The target was septicolysin, a bacterial protein.

Target sequence: MKLAEALVQRKAVKEKLERLKQRLCDNAKVQEGDRPNEDPTVLLREVDSTLTELETLTVRINRTNIATAMPDGSGTLMEAIARRDMLNLKRAILESVIDGAGPPRERWVMTRSEIKWRPTVDVAQVQKEIDALAKAYRELDTQIQAVNWTAELAE

Starting binder sequence: FRELLRRYSGDPARFFEVFRREFRRQGERLREAIARGDEEGIREPLAIQKEMVESILALMRRAARRPDGEEFAEEARRGLSEAMREVLGDNQ

Predicted starting complex, target first:
């Protein structure tokens, strides 16, 4: 089985668990004299079975991420995923910095006449860095996705 | 899907809109098959998604060789990333 096939199945199994949770919540109590529409004991067994499936997929995916080398020799798939996620986190941080460096968002009136604000960072340079981070994220994500669809799922 | 590549190659944004929509549709078929325990029903949508990804990656490699190919490659990277997040989730 390919790694990407396991990733799709893991997401679908998580969605199945969410539906089972909702069915359990819907059947956790009834009006006196009624019976639940579905037997909660049966639903709980299905939850346990589904959790075992999810655990197996999660362990195998994590083992595959550690064991798989990136084709460019930069390291493991796990390390590439972490680096991609940090590129996006840095981009998000810098976008927040630009929002904070702009003119104050007027709440009303009291600050307009006597307080002046100026940025303490080069906004144009930070925006250029944001654009570079977004591009680097997409380039690395494409490499990760190529590996996801070609790597074999480990035991 | 190859016919869609040919038809929309001059309009990258529309092509990748169609790609994302079709990829999502196959993802929905796959989720339904898993939910009902239909192992046979998993095979076709997964094979289609795999072919779609392989085709996009090949097209991006061809585009990277052209002087004017970077705009297409960037649009393809964006489209692929969005499609994968939607189907695989955010953590892979």
């Amino acid at each position: 089985m390919k790694l990407a096939e396991a990733l799709v199945q893991r997401k679908a199994v998580k969605e199945k668990l969410e539906r089972l949770k909702q069915r359990l919540c819907d059947n956790a109590k009834v009006q006196e004299g009624d019976r639940p529409n579905e037997d909660p004991t049966v639903l709980l067994r299905e939850v346990d079975s589904t959790l075992t499936e999810l655990e197996t997929l999660t362990v195998r995916i994590n083992r595959t991420n550690i064991a798989t080398a990136m084709p460019d020799g930069s390291g493991t798939l796990m390390e590439a995923i972490a680096r991609r996620d940090m590129l996006n986190l840095k981009r998000a941080i810098l976008e927040s910095v630009i929002d904070g460096a702009g003119p104050p968002r007027e709440r009303w009136v009291m600050t307009r006449s006597e307080i002046k604000w100026r940025p303490t960072v080069d906004v144009a340079q930070v925006q250029k860095e944001i654009d570079a981070l977004a591009k680097a994220y997409r380039e690395l994500d494409t490499q990760i996705q190529a590996v996801n669809w070609t790597a074999e799922l480990a035991e | 899907f190859r016919e869609l590549l040919r038809r929309y190659s001059g309009d990258p944004a529309r092509f990748f809109e169609v790609f994302r929509r079709e990829f999502r549709r196959q993802g929905e078929r796959l989720r339904e098959a898993i939910a009902r325990g239909d192992e046979e029903g998993i095979r076709e949508p997964l094979a289609i998604q795999k072919e779609m990804v392989e085709s996009i990656l090949a097209l991006m490699r061809r585009a990277a060789r052209r002087p004017d190919g970077e705009e297409f490659a960037e649009e393809a990277r964006r489209g692929l990333s969005e499609a994968m997040r939607e189907v695989l989730g955010d953590n892979q």

All structures and outcomes below were computed, and none was measured.

## Variant 1: A35V and E86N

Predicted binding was unchanged, and the starting sequence remained the working design. Binder A35 had grazed target R19, whereas valine made no steady contact. Glutamate and asparagine at position 86 both merely brushed target K11, so little was at stake at either site.

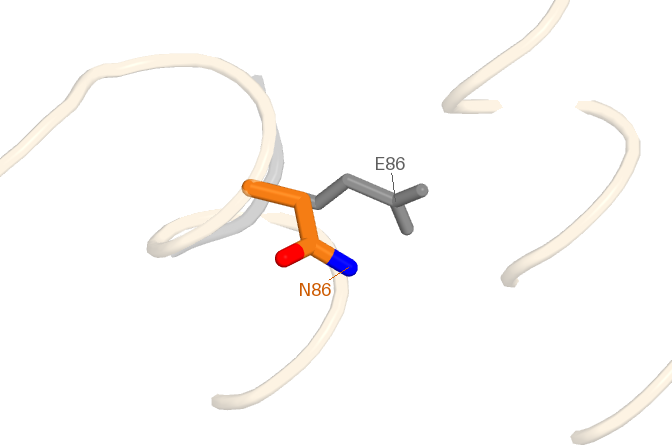
Close-up of E86N, with the old side chain in gray and the new in orange; target residues are blue in close-ups, but none lay near enough to draw here. These views use one predicted model apiece and draw its polar contacts as dashes; some don't hold up in repeat predictions, and the text doesn't count them.

## Variant 2: F23L and I34R

Modelled with the target, this variant seemed to bind no differently and was not retained. The smaller leucine lost F23's packing on target W149. I34 had rested on target Q9 and A12; arginine hydrogen-bonded to Q9, packed on A12 and V13, and formed a salt bridge with target E53. Gains and losses may have cancelled.

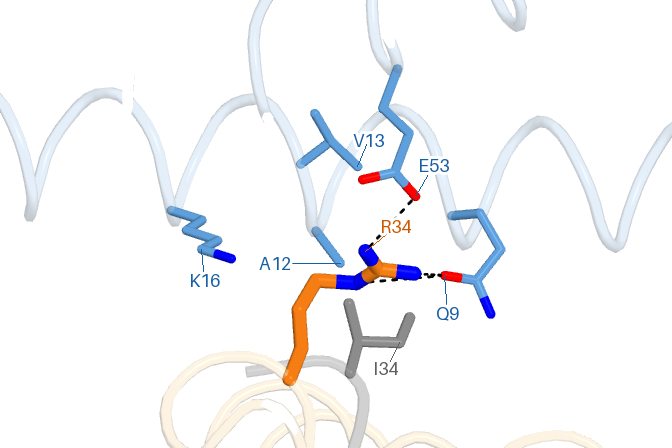
I34R with target Q9, A12, V13, K16 and E53.

## Variant 3: Q49M and L88F

In the computed complex, this variant bound about as favorably as the working design, which was kept. Methionine turned Q49's marginal contact into packing on target W149, while position 88 shifted from target L7 and V8 to V8 and W149. Both side chains suited this nonpolar patch, but binder M60 and R85 lost contacts elsewhere.

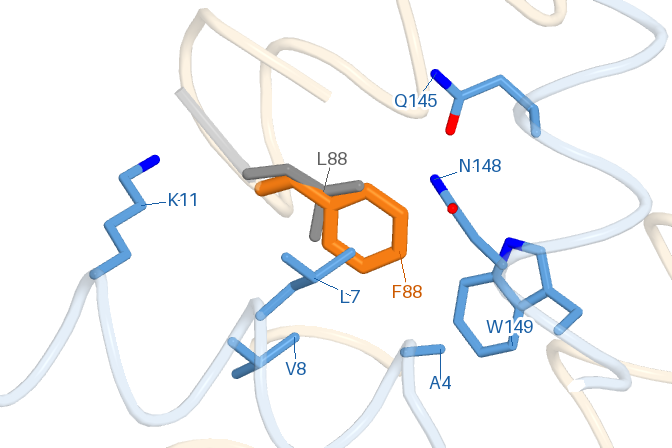
L88F with target L7, V8, W149 and their neighbors.

## Variant 4: I34P and V53T

The prediction was weaker binding, and the pair was dropped. I34 had packed on target Q9 and A12, and V53 on target W149, but the variant could not be placed reliably. Proline may have disrupted the binder's second helix, or threonine's hydroxyl may have been unwelcome at a nonpolar contact.

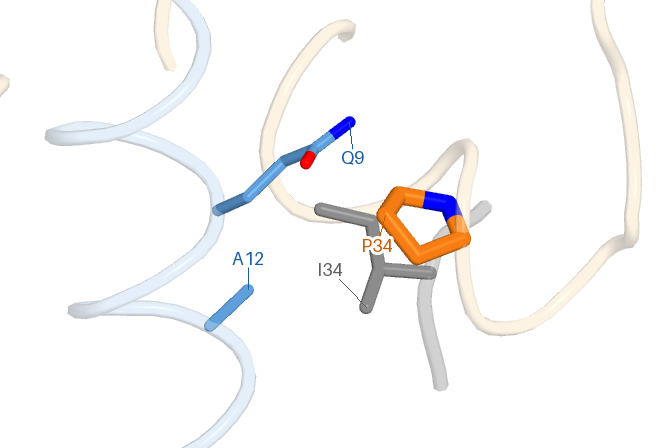
I34P with target Q9 and A12.

## Variant 5: E70Y and N91H

Predicted binding was severely impaired, and neither substitution was kept. Binder E70 had formed a salt bridge with target K135, which tyrosine cannot do, and N91, in the terminal loop, had hydrogen-bonded to target R10. With no trustworthy model of the new complex, the cause remained unresolved.

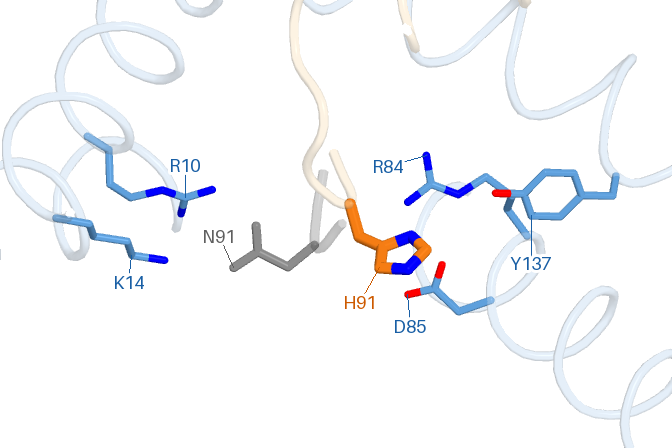
N91H with target R10, K14, R84, D85 and Y137.

## Variant 6: L57I and D90N

The modelled variant seemed neither stronger nor weaker as a binder and was set aside. Isoleucine preserved L57's packing on target A146. Position 90 only skimmed target R84 with or without its negative charge, consistent with a minor role.

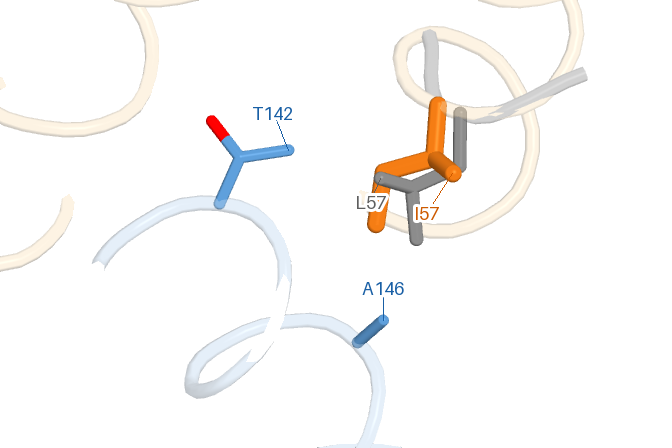
L57I with target T142 and A146.

## Variant 7: R31K and E74Q

This variant was computed to bind less favorably than the working design and was discarded. Lysine kept R31's salt bridge with target E15. Neutral glutamine, however, lost both the packing and the salt bridge that E74 had made with target R138. That was the more visible loss, although the lysine could also have contributed.

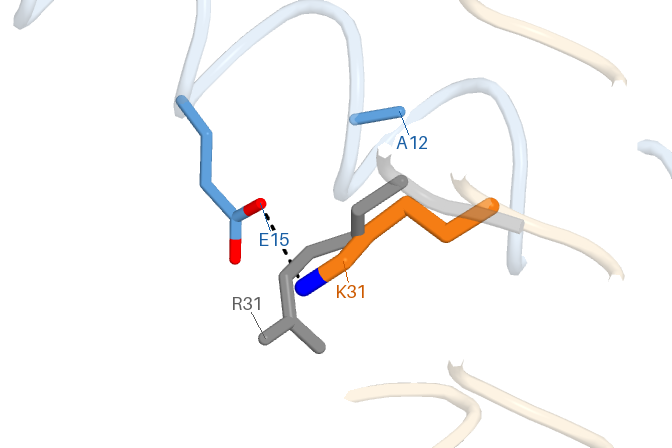
R31K with target A12 and E15.

## Variant 8: L46A and R77Y

The prediction was little change in binding, so the working design stood. Alanine gave up most of L46's contact with target E5 and W149, while binder L30, I34 and I42 gained packing on E5. Tyrosine removed R77's positive charge near target K135, packed on target Y137, R138 and D141, and hydrogen-bonded to D141. These gains may have offset the smaller side chain and the loss of binder E74's salt bridge.

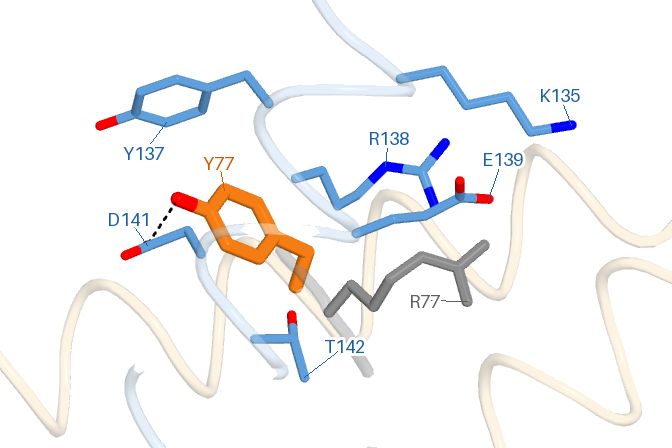
R77Y with target K135, Y137, R138, E139, D141 and T142.

## Variant 9: M84G and L88Y

Predicted binding deteriorated sharply, and the variant was rejected. In the binder's fourth helix, M84 had covered target Q145 and W149, and L88 target L7 and V8. No dependable arrangement emerged afterwards. Glycine removes the side chain and destabilizes helices, a plausible cause given that phenylalanine had been tolerated at 88, though tyrosine's hydroxyl could also have mattered.

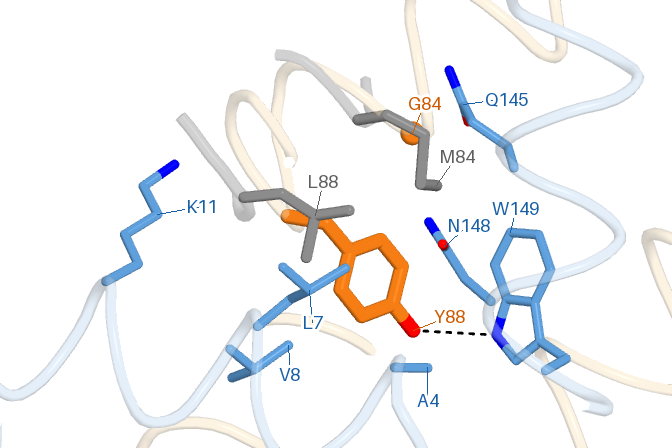
M84G and L88Y with target L7, V8, Q145, W149 and nearby residues.

## Variant 10: V53I and N91S

Modelled with the target, this variant appeared to be a stronger binder and became the working design. In the third helix, isoleucine kept V53's contact with target W149 and also reached target A146, which binder L57 no longer touched. Serine preserved the hydrogen bond to target R10. Fuller nonpolar packing at 53 was a reasonable explanation, but it was not tested alone.

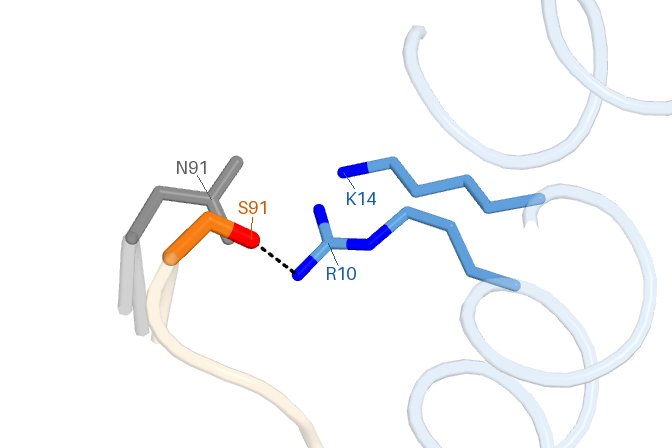
N91S with target R10 and K14.

## Variant 11: Q49F and G89W

The computed binding was less favorable than that of the working design, which was retained. Phenylalanine packed on target W149 but could not keep the hydrogen bond Q49 now made to it. Tryptophan, replacing a loop glycine that grazed target K11, packed on target L7, V8 and W149 and hydrogen-bonded to Q145. The binder shifted, perhaps to accommodate this bulk, and lost F23's packing on W149 and R31's salt bridge with target E15.

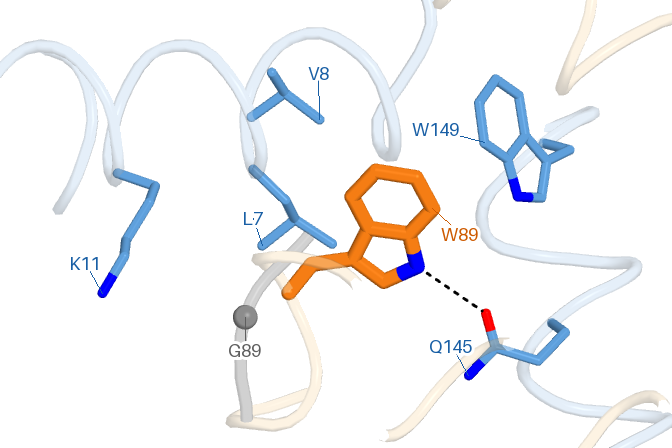
G89W with target L7, V8, K11, Q145 and W149.

## Variant 12: P45S and S91N

The prediction was better binding, and both substitutions were carried forward. Neither residue at 45 steadily touched the target, and the restored N91 only brushed target R10 and K14, losing serine's hydrogen bond. These contacts did not explain the gain. Removing proline may have eased the third helix; elsewhere, binder K50 and R77 gained packing on target T150 and T142, respectively.

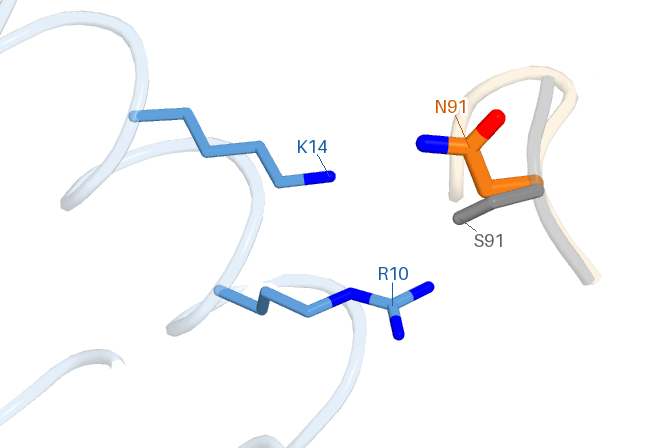
S91N with target R10 and K14.

## Variant 13: I34T and L46F

Predicted binding was greatly impaired, and the pair was abandoned. I34 had been lying against target E5, V8 and Q9, whereas the smaller, polar threonine touched only A12. Phenylalanine extended L46's contact with target K2 to A4, E5 and W149, but binder Q49 lost its hydrogen bond to W149. The ring may have crowded its neighbors.

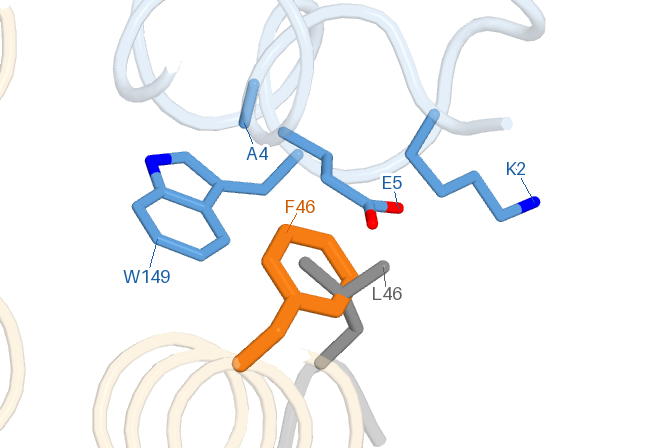
L46F with target K2, A4, E5 and W149.

## Variant 14: R31K and I42L

The modelled variant appeared to be a weaker binder and was not adopted. Leucine preserved I42's packing on target E5. Lysine stayed against target V8 but lost R31's contact with A12 and salt bridge with E15, and lay near the like-charged target K11. Binder E70 also lost its salt bridge. Both R31K variants were predicted to be weaker, hinting at a preference for arginine without isolating it.

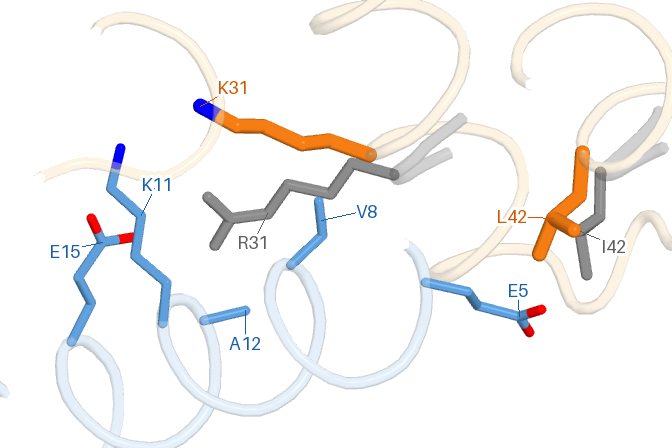
R31K and I42L with target E5, V8, K11, A12 and E15.

## Variant 15: R85W and L88W

In the computed complex, this variant bound far less favorably than the working design and was discarded. Tryptophan at 85 made no steady contact, forfeiting arginine's salt bridge with target D141 and hydrogen bond to Y137. L88 had nestled among target A4, L7, N148 and W149, but its replacement reached only V8. The binder moved, suggesting that the large rings did not fit the original arrangement.

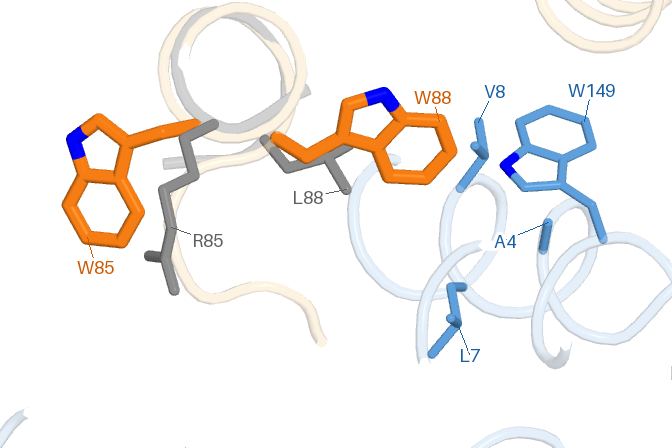
R85W and L88W with target A4, L7, V8 and W149, the old binder overlaid on the new pose.

## Variant 16: E17A and E86L

The prediction was stronger binding, and this variant became the working design. Position 17 made no steady target contact before or after, and leucine only grazed target K11, to which E86 had made a backbone hydrogen bond. Any benefit was therefore probably indirect. Binder M84 gained packing on target T142, and N91 gained hydrogen bonds with target L7 and R10.

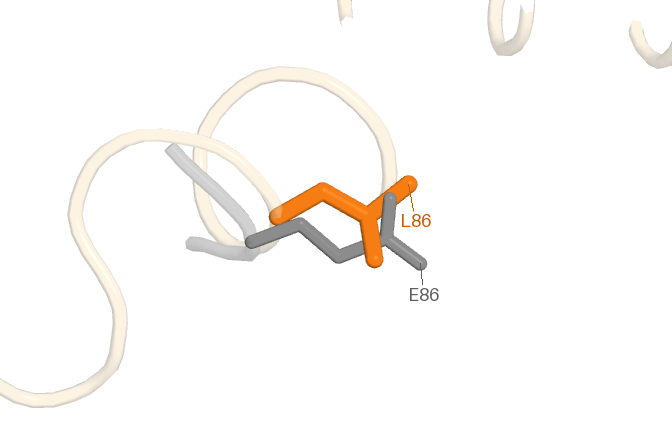
E86L, with no target residue close enough to draw.

## Variant 17: L86E and L88V

Predicted binding was essentially unchanged, and the working design was kept. Glutamate regained the backbone hydrogen bond with target K11. Valine preserved L88's packing on target L7 and W149 and exchanged N148 for A4, although binder N91 lost contacts. The result suggested that leucine at 86 was not essential to the preceding gain.

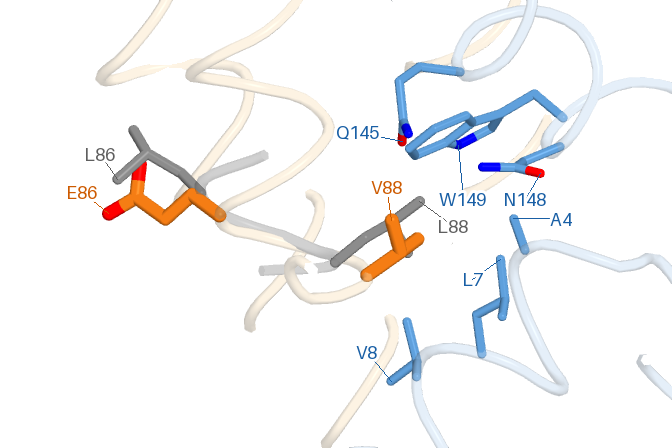
L86E and L88V with target A4, L7, V8, Q145, N148 and W149.

## Variant 18: L46F and E74I

Modelled with the target, this variant appeared much weaker as a binder and was rejected. Phenylalanine left L46's partner, target K2, for A4, E5, V8 and W149, while binder I34 and I42 lost their packing on E5. Isoleucine abolished E74's salt bridge with target R138. Either could have been responsible, as each echoed an earlier predicted loss.

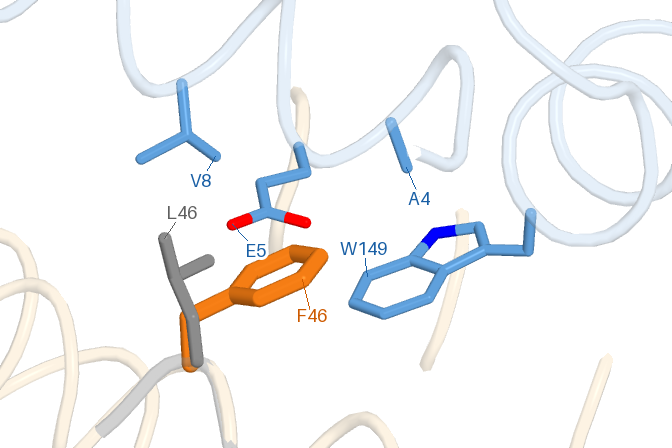
L46F with target A4, E5, V8 and W149, the old binder overlaid on the new pose.

## Final design and target preferences

The best design was variant 16, which differed from the start by E17A, P45S, V53I and E86L. It was predicted to bind far better than the starting design, with a confidently modelled interface.

Final binder sequence: FRELLRRYSGDPARFFAVFRREFRRQGERLREAIARGDEEGIRESLAIQKEMIESILALMRRAARRPDGEEFAEEARRGLSEAMRLVLGDNQ

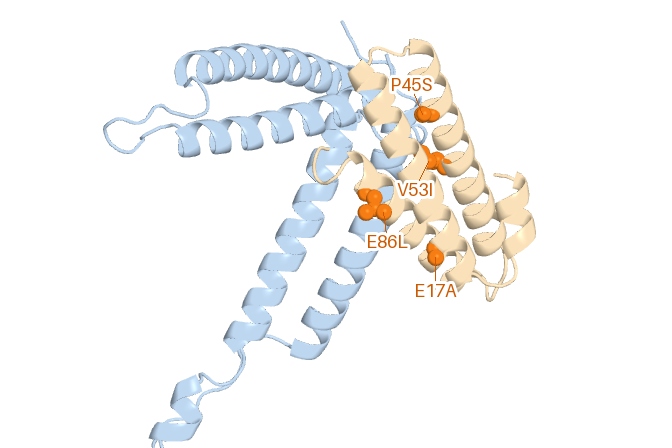
The final complex, with the target in pale blue, the binder in pale orange and side chains that differ from the start as orange spheres.

The predictions favored surrounding target W149 with nonpolar side chains, supplied by binder F23, I53, M84 and L88, alongside a hydrogen bond from binder Q49. Position 88, which also covered target L7, accepted valine or phenylalanine. Binder I34 and I42 packed on target E5 and L46 on target K2; arginine at 34 and alanine at 46 were tolerated in their pairings.

Around this core, the predictions favored complementary charges: binder E70 and E74 opposite target K135 and R138, and binder R85 opposite target D141. Arginine fared better than lysine at 31, although its salt bridge was absent from the final model. The binder's tail favored small to medium polar residues, with asparagine or serine at 91 bonding to target R10, and Q92, never varied, bonding to target N65 and N148.

The predictions argued against proline or glycine in the contacting helices, threonine at the packing positions 34 and 53, and uncharged residues at 70, 74 or 85. They also disfavored phenylalanine at 46, tyrosine or tryptophan at 88, and tryptophan at 89, even where a ring added contacts. Because substitutions were always made in pairs, these preferences remained inferences.